Side-chain edits in a minibinder against a Rhizobium PemK-like toxin

The binder covers a surface where strands and a helix of the target present hydrophobic side chains bordered by charged ones. The target is a PemK-like, MazF-like toxin from a Rhizobium type II toxin-antitoxin system. All structures and binding outcomes here are predictions, unsupported by affinity measurements.

Target sequence: MSDNRMPPNGSVFQYPYLWKWQQDRGETEGRKERPVCMMLAIPRGKQTHLILLAISGTPPRSDQTALEIPALERRRSGLREWKDGWITVSEYNYDVAETSFYYDPNAEILGQFSKAFLGKVAEAAKPFITQKSAQIKRR

Starting binder sequence: LSLIIAFFYYWLAEWRAYEKFPDAPASERRRRAYQYFDELVDEEFGAGSAEARELRRELRRRRRERDD

This is the structural model for those sequences.
Amino acid sequence: MSDNRMPPNGSVFQYPYLWKWQQDRGETEGRKERPVCMMLAIPRGKQTHLILLAISGTPPRSDQTALEIPALERRRSGLREWKDGWITVSEYNYDVAETSFYYDPNAEILGQFSKAFLGKVAEAAKPFITQKSAQIKRR
Amino acid sequence: LSLIIAFFYYWLAEWRAYEKFPDAPASERRRRAYQYFDELVDEEFGAGSAEARELRRELRRRRRERDD
């Protein structure tokens, strides 16, 4: 087995996330990097499918659903200097680690959310994960 | 899409198994997780639905890849 392990689920790192509203306007590049949470890394064959949730310092838009990140989890995830934080659960970027132009396998891991908090994120994401419109593919 | 949904629901099922049986051996917790997975997909998509069958098929393929 090759040694190409992904960081554990819940890992937080910088990524040029593309918002749904940006994609709807025809944008294809995430203009600036922002912290994302890798909620799931799914191995299938030689590919690793990534489910990446955006983290923002501002409350969600009216067309977004997000959870406020507790102070302890902001510390765990490398965001301790953030006054407020939100993790968006109503949309996600989808990528393939091995072929991505956006995922950096050498990116610094800022931290990791606890399993308990990831459980809350997963429950909040449940109604959206089955919707095709929530997925933003980064080919 | 079914790959992502299957893994997501299995991950939720593993979480439930861990909450209920935190001290159980890994094999027993995994068995419980498969039971919870079946419950979750049947609840969401309907028992006997095409969606539930496809998701189960996807999970079985993943199990075979994992076990080799």

The 68-residue binder lays its first helix across the target, with its second and third helices touching the margins. Each trial edits the incumbent, the best design so far, and is compared with it.

Trial 1. Ile5Asp/Trp15Gln/Arg16Glu/Ala26Pro ranks lower, with no reliable pose. In the incumbent, Ile5 rests on target Thr130, Trp15 covers target Lys115, Ala116 and Gly119, and Arg16 lies near the like-charged target Lys126. Polar replacements may sacrifice packing, and proline may disturb the second helix, but these effects cannot be separated.

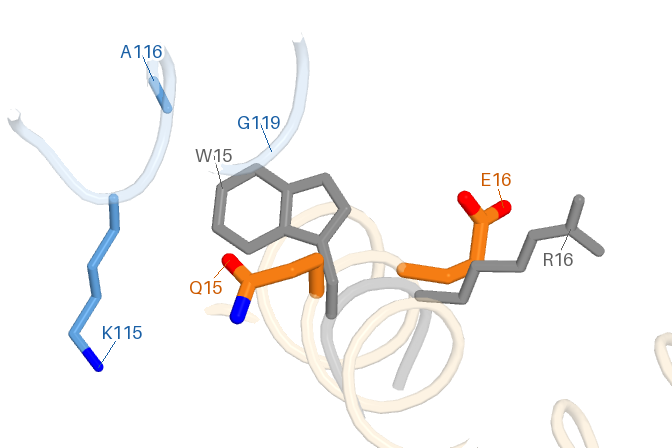
Trp15Gln and Arg16Glu with target Lys115, Ala116 and Gly119, showing old side chains in gray, new ones in orange and target residues in blue. Dashes in these pictures mark polar contacts in a single prediction; the text follows the consensus of the predictions, so the two can differ.

Trial 2. Ile4Val/Ile5Ala/Arg61His/Glu65Arg is predicted to be tolerated, without gain. Valine keeps target Ile51 and Tyr94 but loses Ile129, alanine only grazes target Thr130, and positions 61 and 65 disengage. Relief of repulsion between Arg61 and target Arg44 might offset the reduced packing.

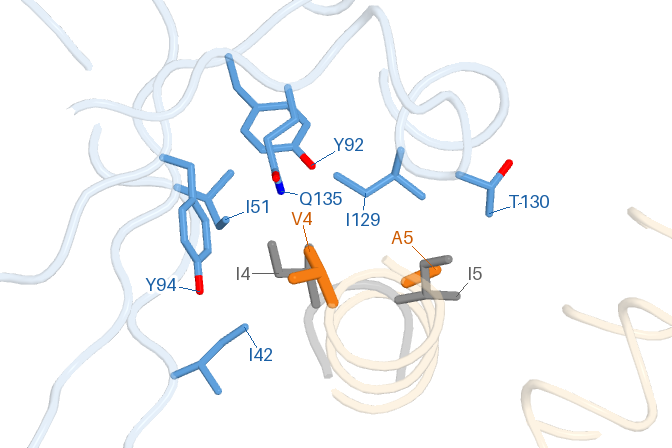
Ile4Val and Ile5Ala with target Ile51, Tyr94, Ile129 and Thr130.

Trial 3. Phe8Trp leaves the ranking essentially unchanged. Phe8 sits among target Met39, Leu40, Ala122, Ala125, Lys126 and Ile129. Tryptophan trades Lys126 for Ile51 and hydrogen-bonds to the Ala122 backbone, so the pocket appears to accept a larger ring without rewarding it.

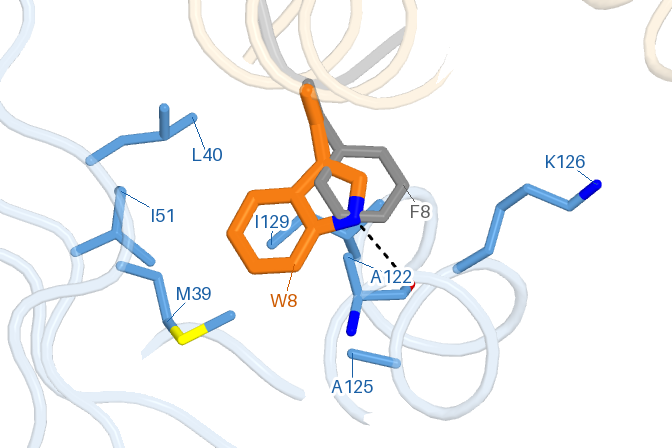
Phe8Trp with target Met39, Leu40, Ile51, Ala122 and Ile129.

Trial 4. Glu65Gly is neutral in the calculation. This third-helix glutamate only brushes target Pro43, Arg44 and Gly45, so little seems to be lost when glycine makes no lasting contact.

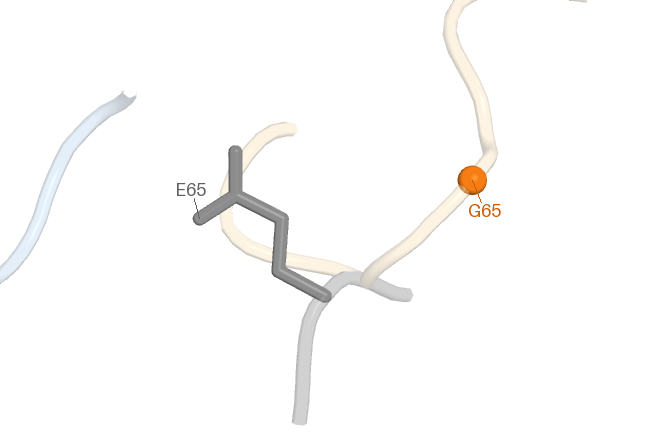
Glu65Gly, with the old binder superimposed on the new pose and no target residue near enough to draw.

Trial 5. Leu1Ala/Phe7Leu/Tyr9Asp/Glu58Asp is predicted to be severely damaging, and the binder's placement becomes uncertain. Previously, Leu1, Phe7 and Tyr9 lie against target Lys132, Ile42 and Lys126, respectively, while Glu58 forms a salt bridge with target Arg44. Every replacement is smaller, so lost reach is a plausible shared cause.

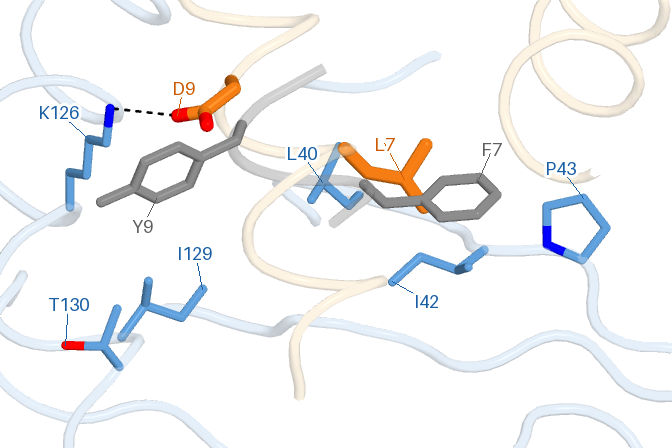
Phe7Leu and Tyr9Asp with target Ile42, Pro43 and Lys126.

Trial 6. Leu3Asp/Phe7Glu/Phe8Tyr/Trp15Ala is disfavored by the calculation, which finds no dependable binding mode. Leu3 and Phe7 both cover target Ile42, a poor partner for carboxylates. The edits also bring a hydroxyl to the nonpolar pocket around Phe8 and strip the Trp15 ring from the target helix; any could contribute.

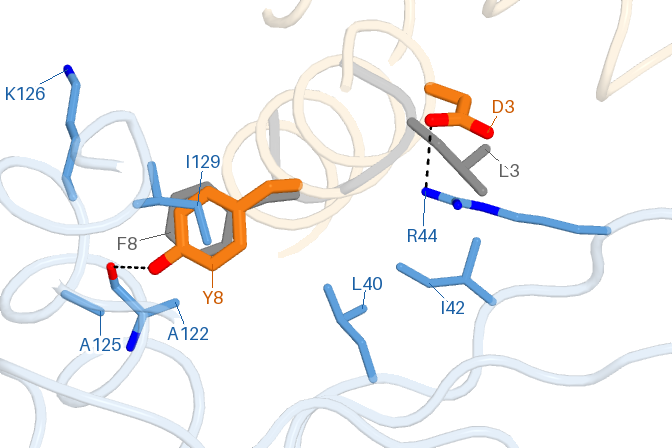
Phe8Tyr and Leu3Asp with target Leu40, Ile42, Arg44 and Ile129.

Trial 7. With Ile4Pro/Phe8Trp/Glu58Gln/Arg62Lys, the modelled interface deteriorates and the pose is unresolved. Since Phe8Trp alone is tolerated and Arg62 has no stable contact, suspicion falls on the other edits. Proline may distort the helix where Ile4 meets target Ile51, Tyr94 and Ile129, and glutamine lacks the charge to pair with target Arg44.

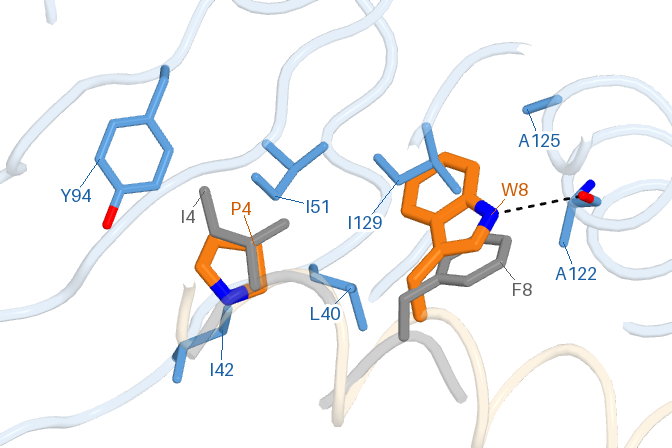
Phe8Trp and Ile4Pro with target Leu40, Ile51, Tyr94 and Ile129.

Trial 8. Phe7Leu/Glu44Asp/Arg61Leu/Glu65Gln ranks lower, again without a trustworthy pose. The binder's Glu44 and Glu65 have only glancing contacts, whereas Phe7 rests on target Ile42 and Arg61 on target Arg44. Phe7Leu recurs from trial 5, suggesting that the ring matters, although neither trial isolates it.

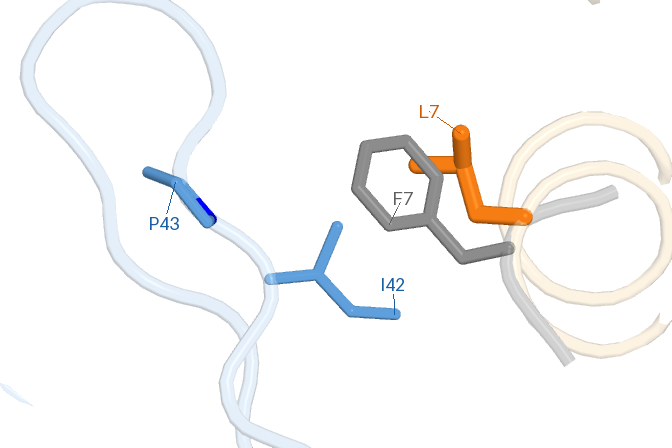
Phe7Leu with target Ile42 and Pro43.

Trial 9. Trp11Phe is predicted to be advantageous and enters the incumbent. The smaller first-helix ring keeps target Leu40, Leu118 and Ala122 while releasing Met39. Because no contact is added, the gain may reflect an easier fit in this hydrophobic patch.

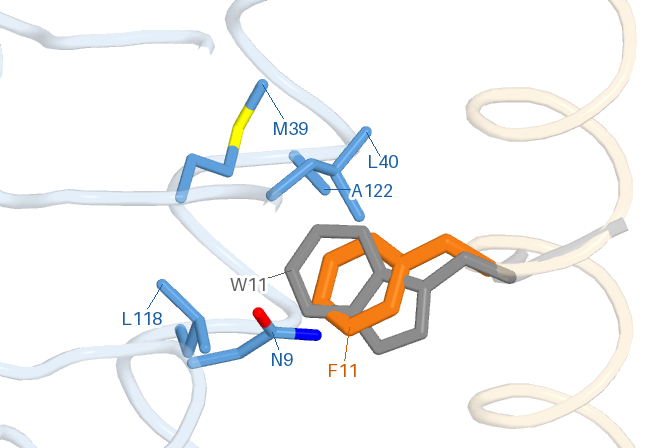
Trp11Phe with target Met39, Leu40, Leu118 and Ala122.

Trial 10. Leu3Tyr/Phe8Ile/Arg16Glu/Glu65Pro ranks far lower, leaving no credible pose. The current incumbent has salt bridges from Arg16 to target Glu123 and from Glu65 to target Arg44, which neither replacement can make. Tyrosine may also crowd the Leu3 site by target Ile42, Arg44 and His49, and isoleucine may underfill the Phe8 pocket.

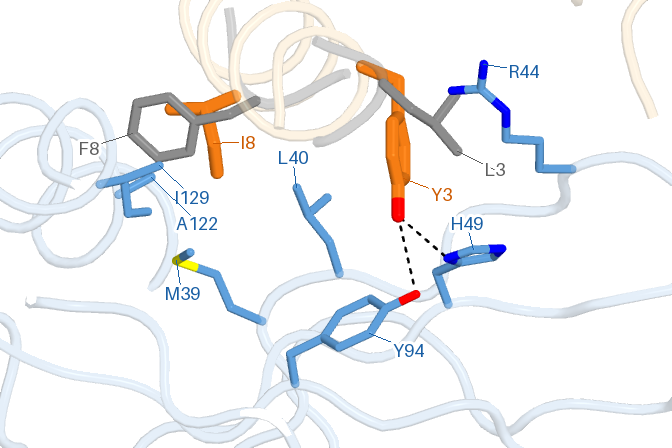
Phe8Ile and Leu3Tyr with target Met39, Leu40, Arg44 and His49.

Trial 11. Arg66Leu is predicted to be tolerated, with no advantage. Neither side chain at this position, late in the third helix, engages the target consistently.

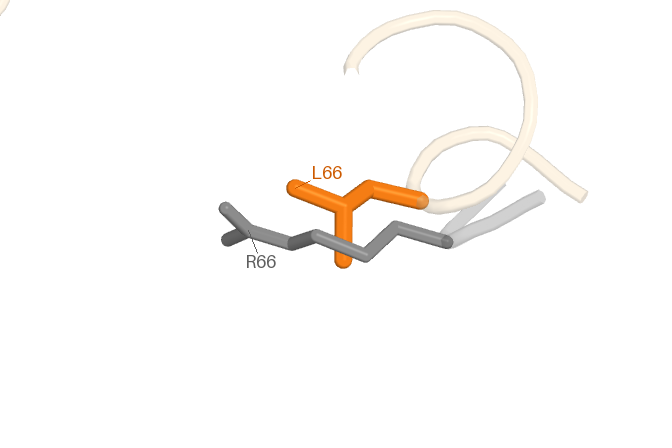
Arg66Leu, with no target residue close enough to be drawn.

Trial 12. Arg62His ranks level with the incumbent. Arginine lies against target Pro43 in this model, and histidine instead hydrogen-bonds to that residue's backbone, apparently an even exchange.

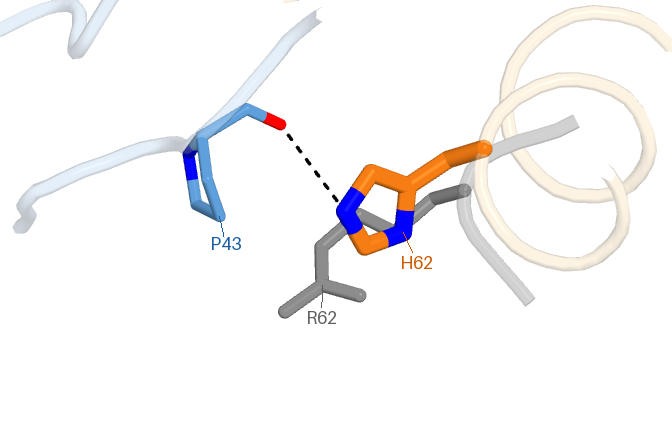
Arg62His with target Pro43.

Trial 13. Leu12Arg is disfavored by the calculation. Leucine nestles against target Ala122, Glu123 and Lys126; arginine forms a salt bridge with Glu123 but brings positive charge near Lys126. Binder Glu44 also pairs with Lys126, while Trp15 loses target Ala116. The new ion pairs apparently cannot replace a compact nonpolar fit.

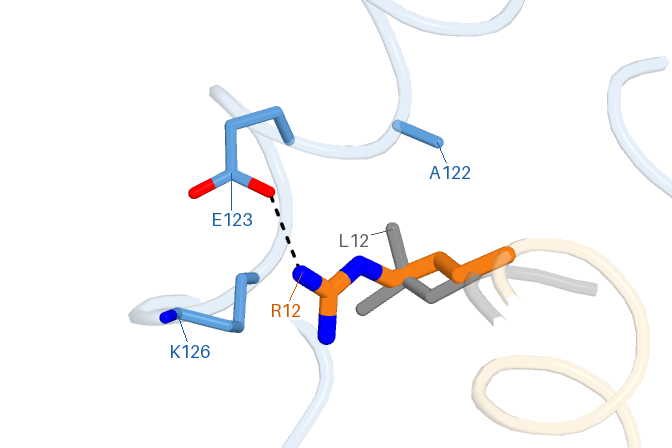
Leu12Arg with target Ala122, Glu123 and Lys126.

Trial 14. With Trp15Phe, the modelled interface improves, and the edit is retained. Phenylalanine keeps target Lys115 and Gly119 and exchanges Ala116 for Leu118. Binder Phe11 gains target Asn9 and Met39, although Phe8 loses Leu40. The smaller ring may let the first helix settle more closely.

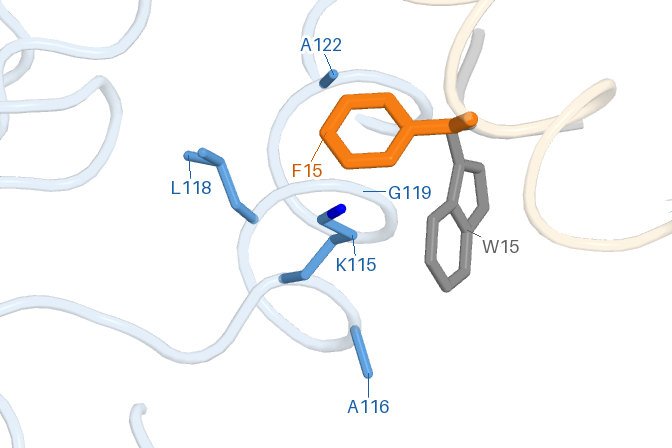
Trp15Phe with target Lys115, Ala116, Leu118 and Gly119.

Trial 15. Leu12Phe is predicted to be strongly damaging. The ring touches the same target residues as leucine, but Phe11 loses target Asn9 and Met39, and Phe15 loses target Leu118. Together with Leu12Arg, this suggests that larger side chains here displace their neighbours from the target.

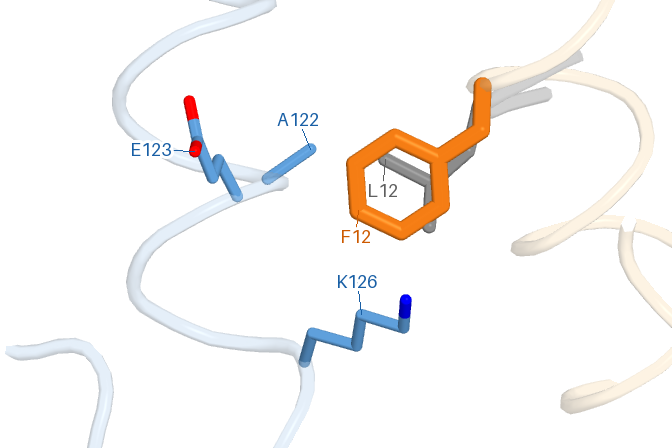
Leu12Phe with target Ala122, Glu123 and Lys126.

Trial 16. Glu14Gln/Glu44Asn/Arg62Tyr/Asp68Gln is favored by the calculation and becomes the incumbent. Asn44 hydrogen-bonds to target Lys126, which glutamate only skims, and Tyr62 lightly meets target Pro43, where the preceding model shows no steady arginine contact. Phe7 gains Pro43 and Phe8 recovers target Leu40. Positions 14 and 68 stay off the interface, and no single edit can be credited.

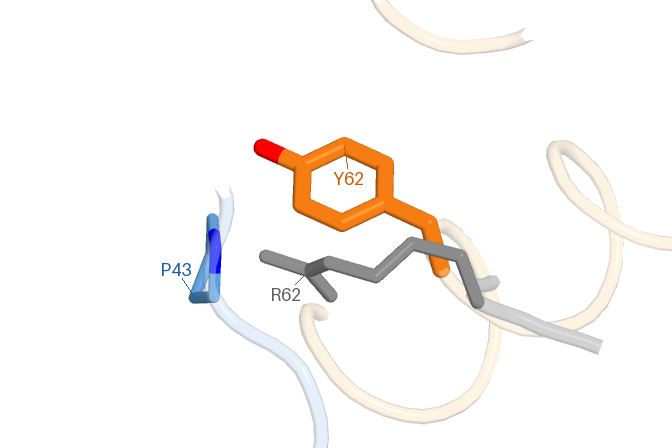
Arg62Tyr with target Pro43.

Trial 17. Arg66Leu, applied to this newer incumbent, again leaves the ranking about the same. Position 66 remains away from the target, and Phe7 loses target Pro43 without evident cost.

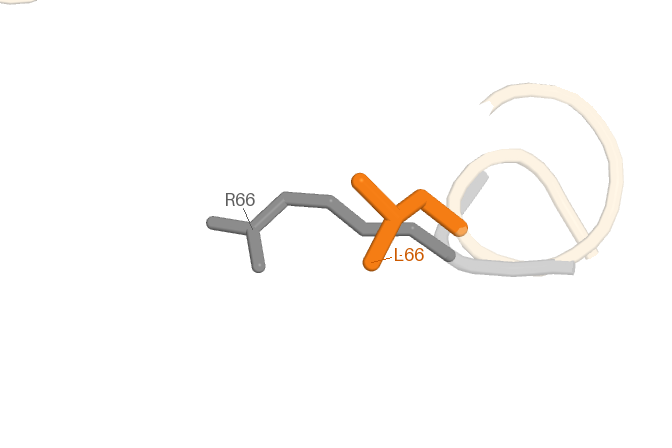
Arg66Leu, with no target residue within drawing range.

Trial 18. Leu1Ala/Phe15Leu/Arg16Glu/Glu19Arg ranks higher and is carried forward. Ala1 gives up faint contacts, Leu15 keeps target Lys115 but not Leu118 or Gly119, and Leu12 loses target Glu123. Neither Glu16 nor Arg19 holds a contact. Removing the Arg16 charge near target Lys126 may help, but that edit also occurs in unfavorable trials 1 and 10, and the contacts do not fully explain the gain.

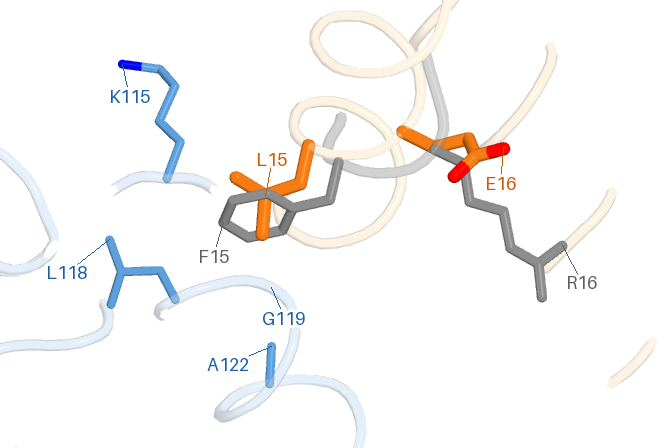
Phe15Leu and Arg16Glu with target Lys115, Leu118, Gly119 and Ala122.

Trial 19. With Tyr9Ile/Tyr18Phe/Glu58Asp/Arg61Ile, the modelled interface deteriorates sharply. Position 18 keeps target Lys115, but Ile9 leaves target Lys126 and only brushes Thr130. The shorter Asp58 loses the salt bridge to target Arg44, which Ile61 scarcely reaches. Leu3, Ile4 and Phe7 lose target Ile42, Ile129 and Pro43, respectively, suggesting that weakened edge contacts loosen the core.

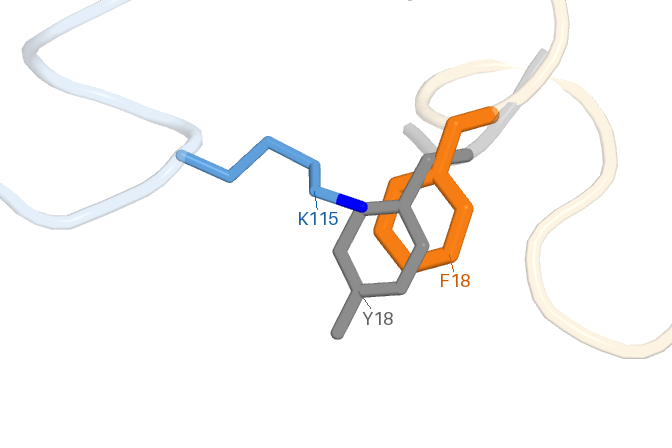
Tyr18Phe with target Lys115.

The best design is that of trial 18, which also carries the edits from trials 9 and 16, with leucine replacing the phenylalanine from trial 14. It ranks far above the start, and its interface is predicted with confidence.

Final binder sequence: ASLIIAFFYYFLAQLEAYRKFPDAPASERRRRAYQYFDELVDENFGAGSAEARELRRELRRYRRERDQ

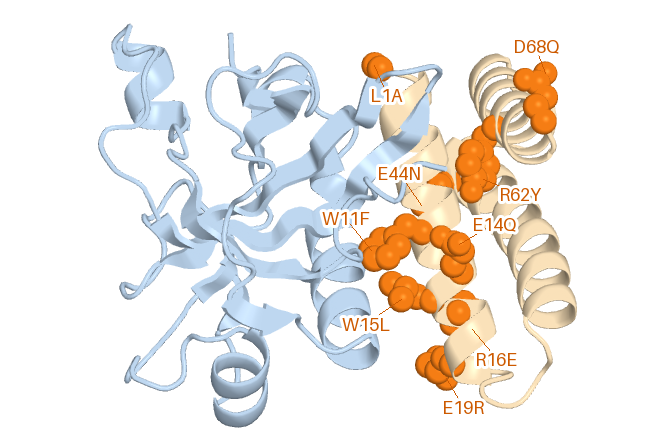
The final complex, with the target pale blue, the binder pale orange and side chains that differ from the start as orange spheres.

The predictions favor a hydrophobic first-helix face with carefully matched side-chain sizes. Leu3, Ile4 and Phe7 cover the target strands around Ile42, Ile51 and Tyr94. An aromatic at position 8 fills the pocket between target Met39, Leu40 and Ile129, and Phe11 adjoins target Leu118 and Ala122. Phenylalanine is preferred to tryptophan at positions 11 and 15, and leucine also serves at 15 in the final combination. Position 12 favors leucine over bulkier or positively charged replacements.

At the margins, the favored design keeps Tyr9 on target Lys126, Ile5 and Phe45 on target Thr130, Tyr18 on target Lys115, Tyr62 on target Pro43, and a glutamate at 58 long enough to reach target Arg44. The calculations discourage acidic residues on the hydrophobic face, helical prolines and shortening of Phe7, Tyr9 or Glu58, although this evidence comes only from combined edits.